Side-chain substitutions in a minibinder against a penicillin-binding C-terminal domain

The starting design is a 65-residue helical minibinder that lays three of its four helices against the strands and neighboring loops of its target, a penicillin-binding C-terminal domain-containing protein from an Acidobacteriota bacterium. All structures and binding effects here come from computation, not measurement.

Target sequence: MRVLAVVAIAAAASCGSTAGGSASKEPDPNNELPLGYVDMPSANAVVPPQFPAAGWALDDTGIDVVRLYVDGKYVASTHLEADRPDVSKAFPQYTAEGNKHGWQAMLKVDRPGPHTLIVQAVDKAGATRDLGVVPFIVKP

Starting binder sequence: QYPPSFLIRKLYMGAFFEPDISEEEFLEIFRKTLKEYGADEDVIKDILNWVRSVRRLYLKEVRKQ

This is the structural model for those sequences.
Amino acid sequence: MRVLAVVAIAAAASCGSTAGGSASKEPDPNNELPLGYVDMPSANAVVPPQFPAAGWALDDTGIDVVRLYVDGKYVASTHLEADRPDVSKAFPQYTAEGNKHGWQAMLKVDRPGPHTLIVQAVDKAGATRDLGVVPFIVKP
Amino acid sequence: QYPPSFLIRKLYMGAFFEPDISEEEFLEIFRKTLKEYGADEDVIKDILNWVRSVRRLYLKEVRKQ
């Protein structure tokens, strides 16, 4: 069930103008493929300076590499080598070739405070797809 | 059905990073959380296996200083 956007403002929001809150707090699925997610860190997680980033990805044309960026700077690459049978069970249409849907990498971010992780899957044709944009916080 | 990230969001992140918390104790905390959100036992088992491997990676790396 999709939750409709916040119905916010009564004031200038005359019933006839822009009274509908944000149309989607939750983006529609853009397209079917590829799918993916960043399991760690979660949004606004407080982490030590060394921490794992981990998640999953699915693609019908194959994923070549997963790239990780912190604050816009490339920091790591990884591959789909971790067993994720839970992902296979959740998306049975993508399980033709086993359970290797997981990626993980150890990151090191020494500056305390807020940062942003971007994780991109790169398919075998070189096209990229965002798996997530994750704010996180490094503790001192 | 649940994307793993939704369930992992309920994890006690402090316990994940605490080396003094044993693997058994950490997994039990996480298992209880997963049951609270209604995950079935097969999904719980799979997620626990995965998070164990990620936590082992983390602990191994931080012990290198």
């Amino acid at each position: 069930m999709r939750v409709l956007a916040v119905v916010a403002i009564a004031a200038a929001a005359s019933c006839g103008s822009t009274a509908g809150g944000s149309a989607s707090k939750e983006p529609d699925p853009n397209n079917e493929l590829p799918l993916g997610y960043v399991d760690m860190p979660s949004a606004n997680a407080v982490v030590p300076p060394q921490f794992p980033a981990a998640g999953w990805a699915l693609d019908d044309t194959g994923i070549d590499v997963v790239r990780l960026y912190v604050d816009g700077k490339y920091v790591a690459s990884t591959h789909l080598e971790a067993d994720r049978p839970d992902v296979s069970k959740a998306f049975p249409q993508y399980t033709a070739e086993g359970n290797k849907h997981g990626w993980q990498a150890m990151l090191k971010v020494d500056r305390p405070g807020p940062h942003t992780l971007i994780v991109q899957a790169v398919d075998k044709a070189g096209a990229t797809r965002d798996l997530g944009v994750v704010p996180f916080i490094v503790k001192p | 059905q649940y994307p793993p990230s939704f369930l992992i969001r309920k994890l006690y992140m402090g316990a994940f990073f605490e080396p003094d918390i044993s693997e058994e104790e950490f997994l039990e905390i996480f298992r209880k959380t997963l049951k609270e959100y209604g995950a079935d036992e097969d999904v719980i088992k799979d997620i626990l296996n995965w998070v164990r491997s990620v936590r082992r990676l983390y602990l191994k790396e931080v012990r290198k200083q």

On the binder's first helix, Ser5 and Arg9 hydrogen bond to target Asp39 and Tyr37 respectively, and Ile8 leans on target Met40. On the second, Phe16 covers target Met40 and Pro52, while Phe17 meets target Val47, Pro48 and Phe51. The fourth helix runs across the site, from Asp46, which forms a salt bridge with target Lys89, through Trp50, Val54 and Leu57, to Tyr58 and Glu61 on target Met106. Each variant is built on the current lead, initially this design, and compared with it.

The binder is altered by valine in place of Phe17, and its predicted grip is greatly loosened. The second-helix ring lay against target Val47, Pro48 and Phe51, whereas the variant has no reliable pose. Valine is probably too short to cover that nonpolar patch, and Phe17 stays.

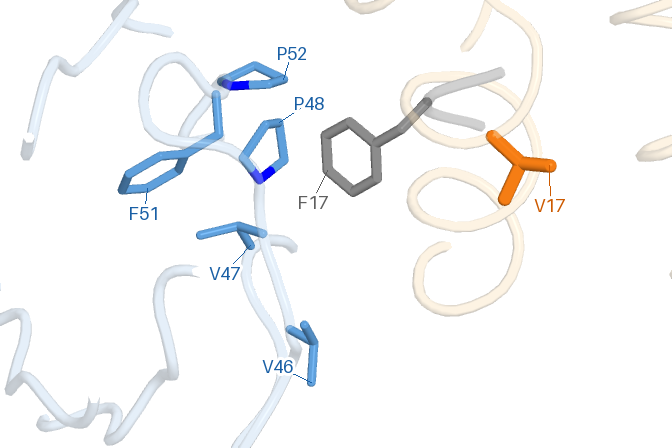
Valine in place of Phe17 near target Val47, Pro48 and Phe51, with the old side chain gray, the new one orange and target residues blue. These views use one predicted model apiece and draw its polar contacts as dashes; the discussion ignores those that don't recur across predictions.

The variant with glutamate in place of Tyr12 is predicted to grip the target more tightly. Neither side chain at this loop position makes lasting contact with the target, but the binder shifts and its Met13 comes to rest on target Met40. The benefit therefore seems indirect, perhaps a matter of how the second helix sits. This becomes the current lead.

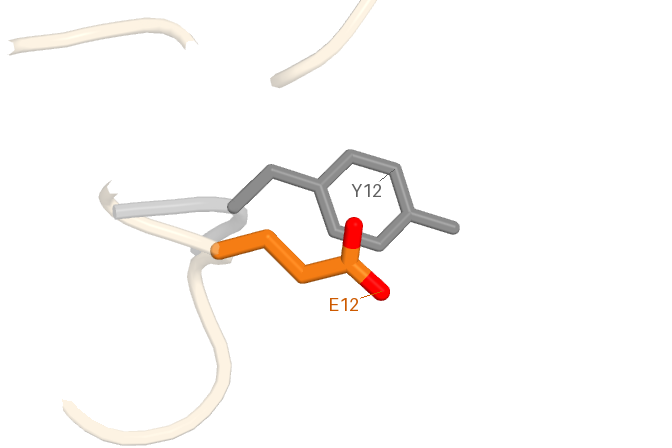
Glutamate in place of Tyr12, with the old binder laid onto the new pose and no target residue close enough to draw.

With threonine in place of Ser5 and glutamate in place of Asp42, predicted binding falls. Ser5 touched target Tyr37 and hydrogen bonded to Asp39; in a shifted pose, threonine bonds to target Trp56 instead. On the fourth helix, Glu42 makes a salt bridge with target Lys89, which the shorter aspartate only grazed. The new bridge may not make up for the reseated first helix, and neither substitution is kept.

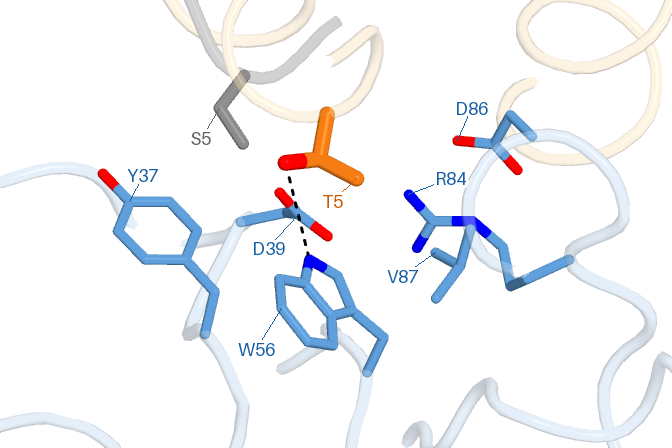
Threonine in place of Ser5, with target Tyr37, Asp39 and Trp56 among the residues drawn.

Swapping in leucine for Ile8 and glutamate for Asp42 leaves a weaker predicted binder. Leucine extends the first helix's contact from target Asp39 to Met40, and Glu42 again pairs with target Lys89. However, the pose moves and binder Trp50 loses its hold on Met40. Leucine and the bulky tryptophan may be competing for the same surface. The lead is unchanged.

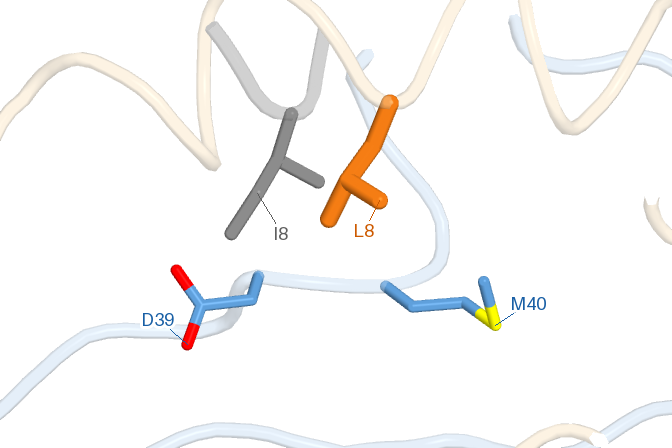
Leucine in place of Ile8 beside target Asp39 and Met40.

Here lysine in place of Asp46 and methionine in place of Glu61 are examined, and predicted binding is sharply diminished. Asp46 lay against target Pro85 and Asp86 and paired with Lys89, while Glu61 rested on target Met106. No dependable pose remains. Facing one lysine with another should replace attraction with repulsion, a plausible cause, though the methionine could contribute. Both are dropped.

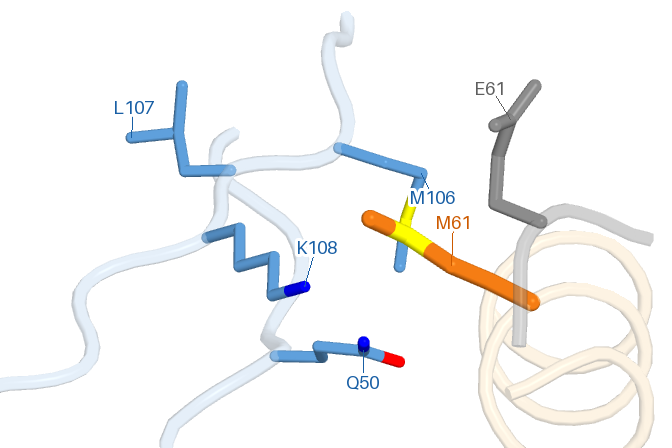
Methionine in place of Glu61 near target Gln50, Met106, Leu107 and Lys108.

The binder is altered by glutamate in place of Phe17 and phenylalanine in place of Trp50, which loosens its modelled grip. Glu17 leaves the nonpolar patch for a salt bridge with target Lys139, and the binder moves. Phe50 keeps the tryptophan's contacts with target Ala54 and Arg84 but trades Asp39 and Met40 for Gly55 and Ala82. Given the valine result, losing the ring at 17 is the likelier problem. The lead stands.

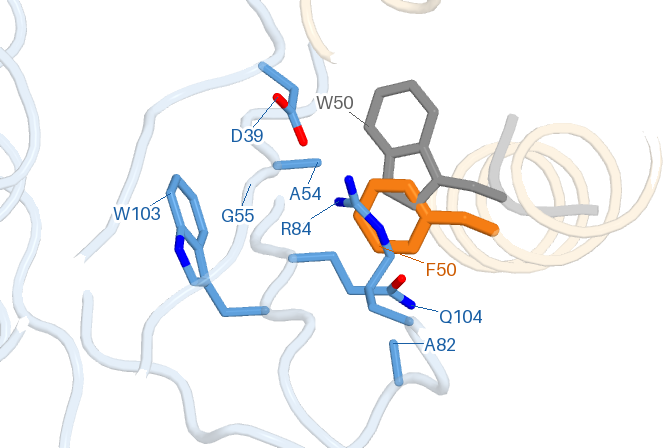
Phenylalanine in place of Trp50, with target Asp39, Ala54, Gly55, Ala82 and Arg84.

The form with phenylalanine in place of both Pro4 and Trp50 grips more tightly in the prediction. Pro4 touched target Asp86, and Phe4 also reaches Arg84, whose long side chain can lie against an aromatic ring. Phe50 now retains the tryptophan's partners, target Asp39, Met40, Ala54 and Arg84. Binder Ser53 gains a hydrogen bond to target Gln104 and Leu57 reaches target Ala105, although Ser5 loses its bond to target Asp39 and Ile8 slips off it. The smaller ring may let the fourth helix settle closer, but credit belongs to the pair, which enters the current lead.

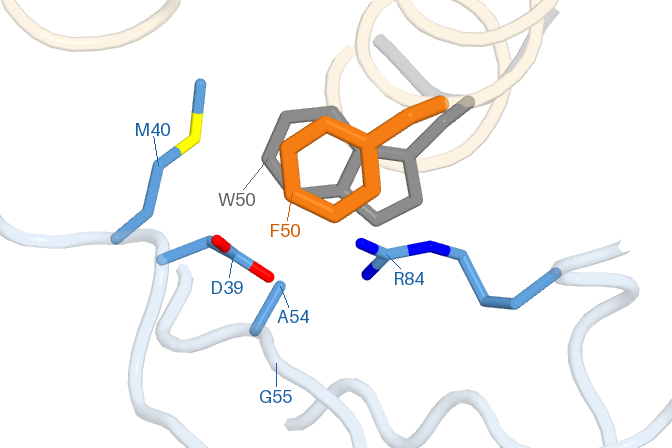
Phenylalanine in place of Trp50 among target Asp39, Met40, Ala54, Gly55 and Arg84.

With isoleucine in place of Val54 and methionine in place of Leu57, computed binding drops. Ile54 still covers target Met40, Pro52 and Ala54 but loses Gln104. Met57 keeps leucine's contacts with target Gln104, Ala105 and Met106 and adds Pro52, while binder Phe16 and Tyr58 both lose that proline. The larger and longer side chains may crowd out the rings, so the fourth helix stays as it was.

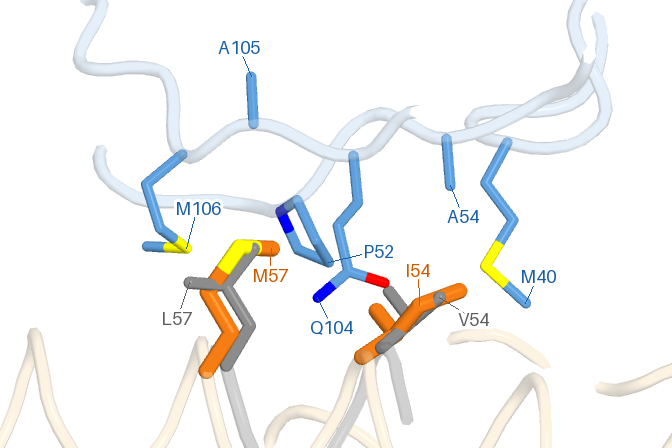
Isoleucine in place of Val54 and methionine in place of Leu57, against target Met40, Pro52, Ala54 and Gln104 to Met106.

Swapping in tyrosine for Phe16 is expected to leave a much weaker binder. Phenylalanine spanned target Met40 and Pro52, but tyrosine holds neither consistently and the pose changes. The only chemical difference is a hydroxyl, which probably finds too little room or no hydrogen-bond partner on this nonpolar surface. Phe16 is retained.

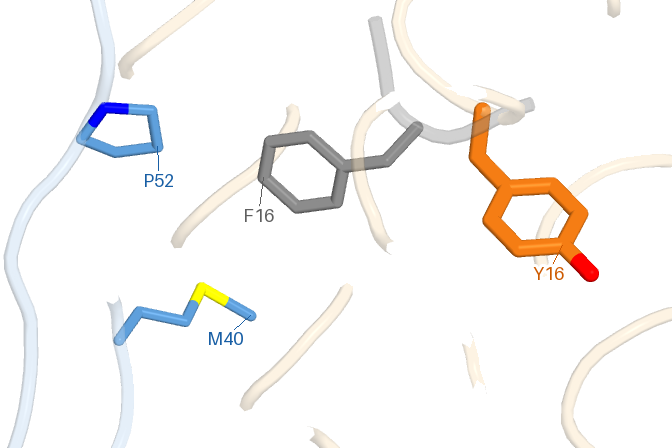
Tyrosine in place of Phe16 by target Met40 and Pro52.

Here leucine in place of Ile8 and glutamate in place of Asp42 are examined again, now alongside Phe4 and Phe50, and predicted binding is enhanced. Ile8 only brushed target Asp39 and Ser42, whereas leucine sits against Asp39. Asp42 had no stable partner, and the longer glutamate lies along target Lys89 and forms a salt bridge. This time binder residue 50 stays on target Met40, so the smaller ring there may be what accommodates the pair. Both substitutions join the current lead.

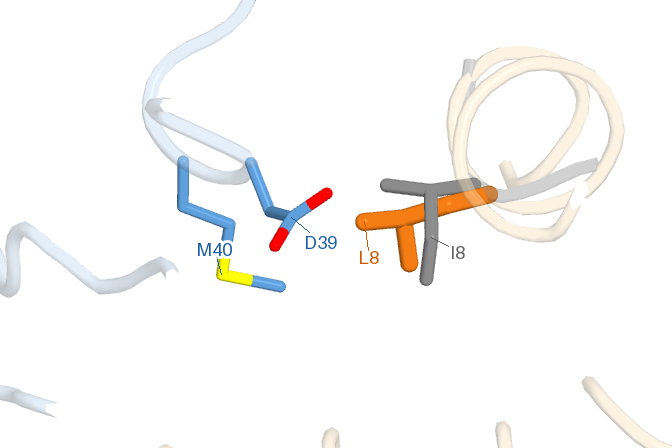
Leucine in place of Ile8 near target Asp39 and Met40, with the old binder laid onto the new pose.

The binder is altered by glutamate in place of Met13, and its computed grip slackens. Met13 rested on target Met40, which the charged replacement does not hold. As the binder shifts, its Glu12 moves onto target Met40 and Pro41, while Phe50 loses target Asp39 and Met40 and Phe4 loses target Arg84. A nonpolar residue at 13 seems to help seat both rings, and methionine stays.

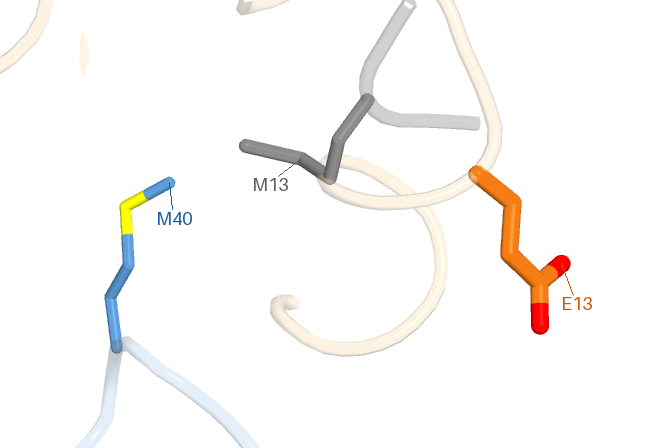
Glutamate in place of Met13 next to target Met40.

The variant with tryptophan in place of the binder's own Tyr37 and glutamate in place of Tyr58 is predicted to grip far less tightly. No trustworthy pose emerges. Binder Tyr37, on the third helix, had no regular contact with the target, but Tyr58 covered target Phe51, Pro52 and Met106. Putting a charge on that greasy surface is the more obvious liability, though an effect of tryptophan on the fold cannot be excluded. Neither is adopted.

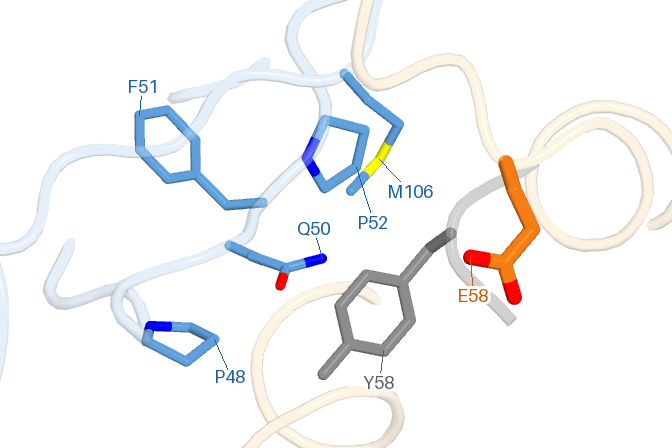
Glutamate in place of Tyr58 near target Phe51, Pro52 and Met106, with the variant laid onto the earlier design's pose.

With alanine in place of Met13 and threonine in place of Val62, predicted binding falls steeply. Alanine loses methionine's contact with target Met40, and the pose shifts. Near the end of the fourth helix, Val62 only skimmed target Gln50, and threonine skims both Gln50 and Met106. The loss at 13 echoes the glutamate result, but these contacts do not explain why this drop is larger. The lead is kept.

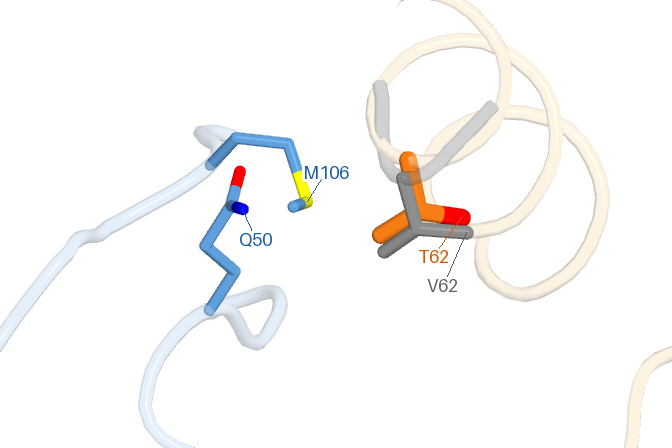
Threonine in place of Val62 near target Gln50 and Met106.

Swapping in glutamine for Leu8 and glutamate for Val62 gives a far weaker binder in the model. Leucine simply leaned on target Asp39; glutamine also touches target Ser42 and hydrogen bonds to target Tyr37 and the Asp39 backbone. Glu62, like valine, hardly meets target Gln50. The binder moves, however, and its Phe4, Phe50 and Tyr58 lose target Asp86, Met40 and Phe51 respectively. The new hydrogen bonds apparently cannot repay that lost packing, and the variant is set aside.

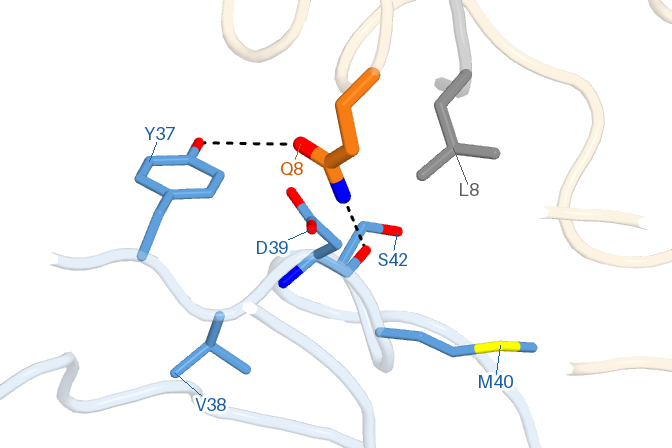
Glutamine in place of Leu8, with target Tyr37, Asp39, Met40 and Ser42.

Here valine in place of Leu11 and tyrosine in place of Phe16 are examined, and modelled binding is greatly diminished. Neither leucine nor valine at loop position 11 engages the target. Tyr16 keeps target Met40 but loses Pro52, and binder Val54 comes off target Ala54. Since tyrosine alone caused a large predicted loss, it probably accounts for this one, and the lead is unchanged.

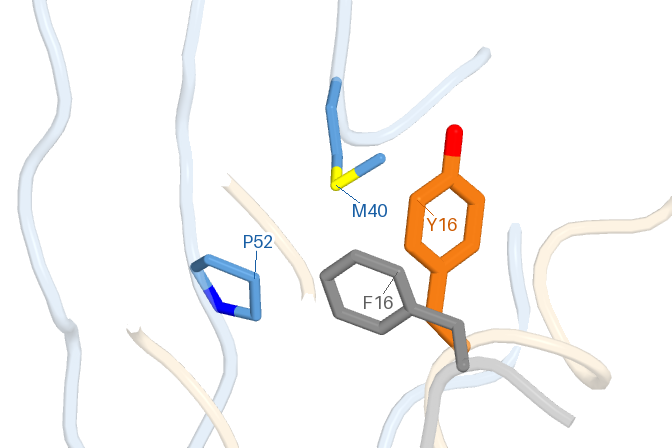
Tyrosine in place of Phe16, shown with target Met40 and Pro52.

The binder is altered by tyrosine in place of Phe16 and aspartate in place of Glu18, and its expected grip is much loosened. Loop residue 18 has no settled target contact in either form. Tyr16 again reaches target Met40 without Pro52, and in the shifted pose Phe4 loses target Arg84 and Phe50 loses Met40. The hydroxyl remains the likely cause, and neither substitution is carried forward.

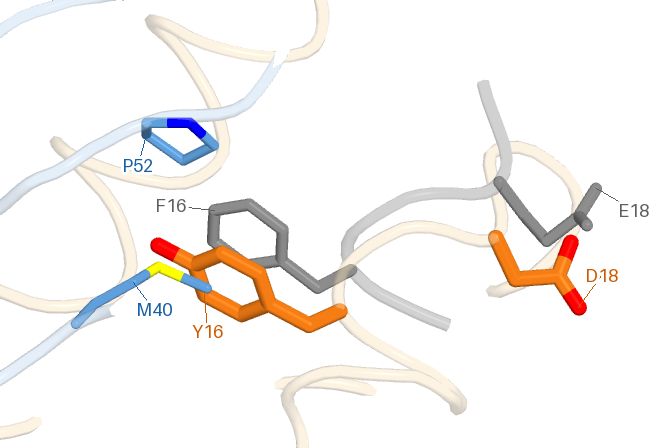
Tyrosine in place of Phe16 and aspartate in place of Glu18, with target Met40 and Pro52.

The form with isoleucine in place of Phe16 and threonine in place of Ser53 is predicted to grip less tightly. Ile16 touches target Met40 but no longer Pro52, and Thr53 only brushes target Gln104, to which serine hydrogen bonded. Binder Phe17 moves onto Met40 while Met13 and Phe50 lose it. The decline is milder than with tyrosine, perhaps because isoleucine is wholly nonpolar, but either substitution could be responsible. The lead holds.

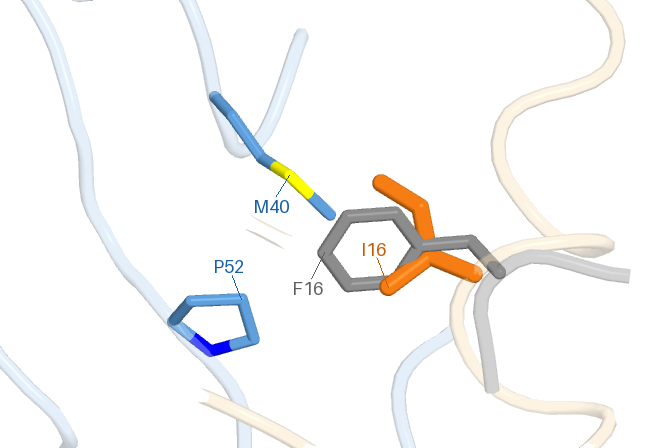
Isoleucine in place of Phe16 beside target Met40 and Pro52.

With asparagine in place of Tyr58 and arginine in place of Gln65, computed binding falls sharply. Terminal Gln65 scarcely reached target Gln50, whereas Tyr58 lay across target Phe51, Pro52 and Met106, and the variant has no credible pose. As with glutamate, a small polar side chain at 58 probably cannot stand in for the ring, although it is not tested alone. Both are discarded.

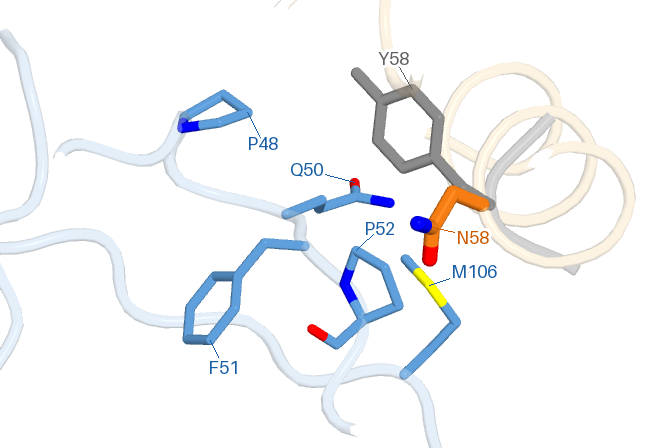
Asparagine in place of Tyr58 near target Phe51, Pro52 and Met106, with the variant laid onto the earlier design's pose.

The best design overall has phenylalanine in place of Pro4 and Trp50, leucine in place of Ile8, and glutamate in place of Tyr12 and Asp42. It is predicted to bind far better than the starting design, with a confidently modelled interface.

Final binder sequence: QYPFSFLLRKLEMGAFFEPDISEEEFLEIFRKTLKEYGADEEVIKDILNFVRSVRRLYLKEVRKQ

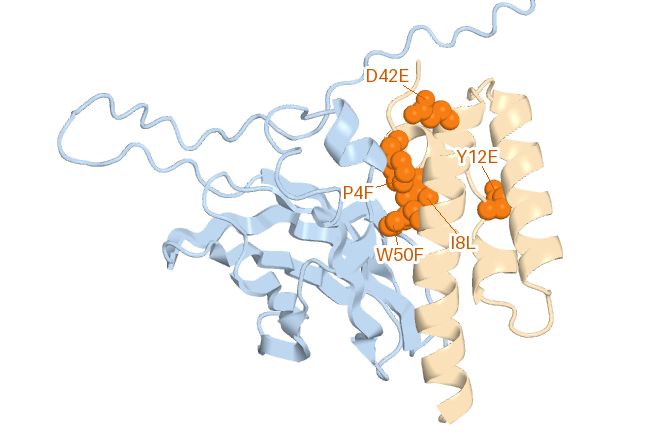
The whole final complex, with the target pale blue, the binder pale orange and side chains that differ from the start as orange spheres.

The predictions favor continuous nonpolar cover over target Met40, Pro48, Phe51, Pro52, Ala54 and Met106. On the binder, that means phenylalanine at 16 and 17, an aromatic ring at 58, methionine at 13, and valine and leucine at 54 and 57. Around target Asp39, Arg84 and Asp86, they favor binder Phe4 together with Phe50, and Leu8 once those are present. The favored polar contacts are acids at binder 42 and 46 facing target Lys89, and serine at 53 for target Gln104, while Glu12 appears to help indirectly.

They disfavor a hydroxyl on ring 16, small or charged residues at 13 and 17, and, on the evidence of paired substitutions, a small polar residue at 58, a positive charge at 46 and crowding at 54 and 57. A new hydrogen bond or salt bridge tends not to pay when it comes with the loss of aromatic packing.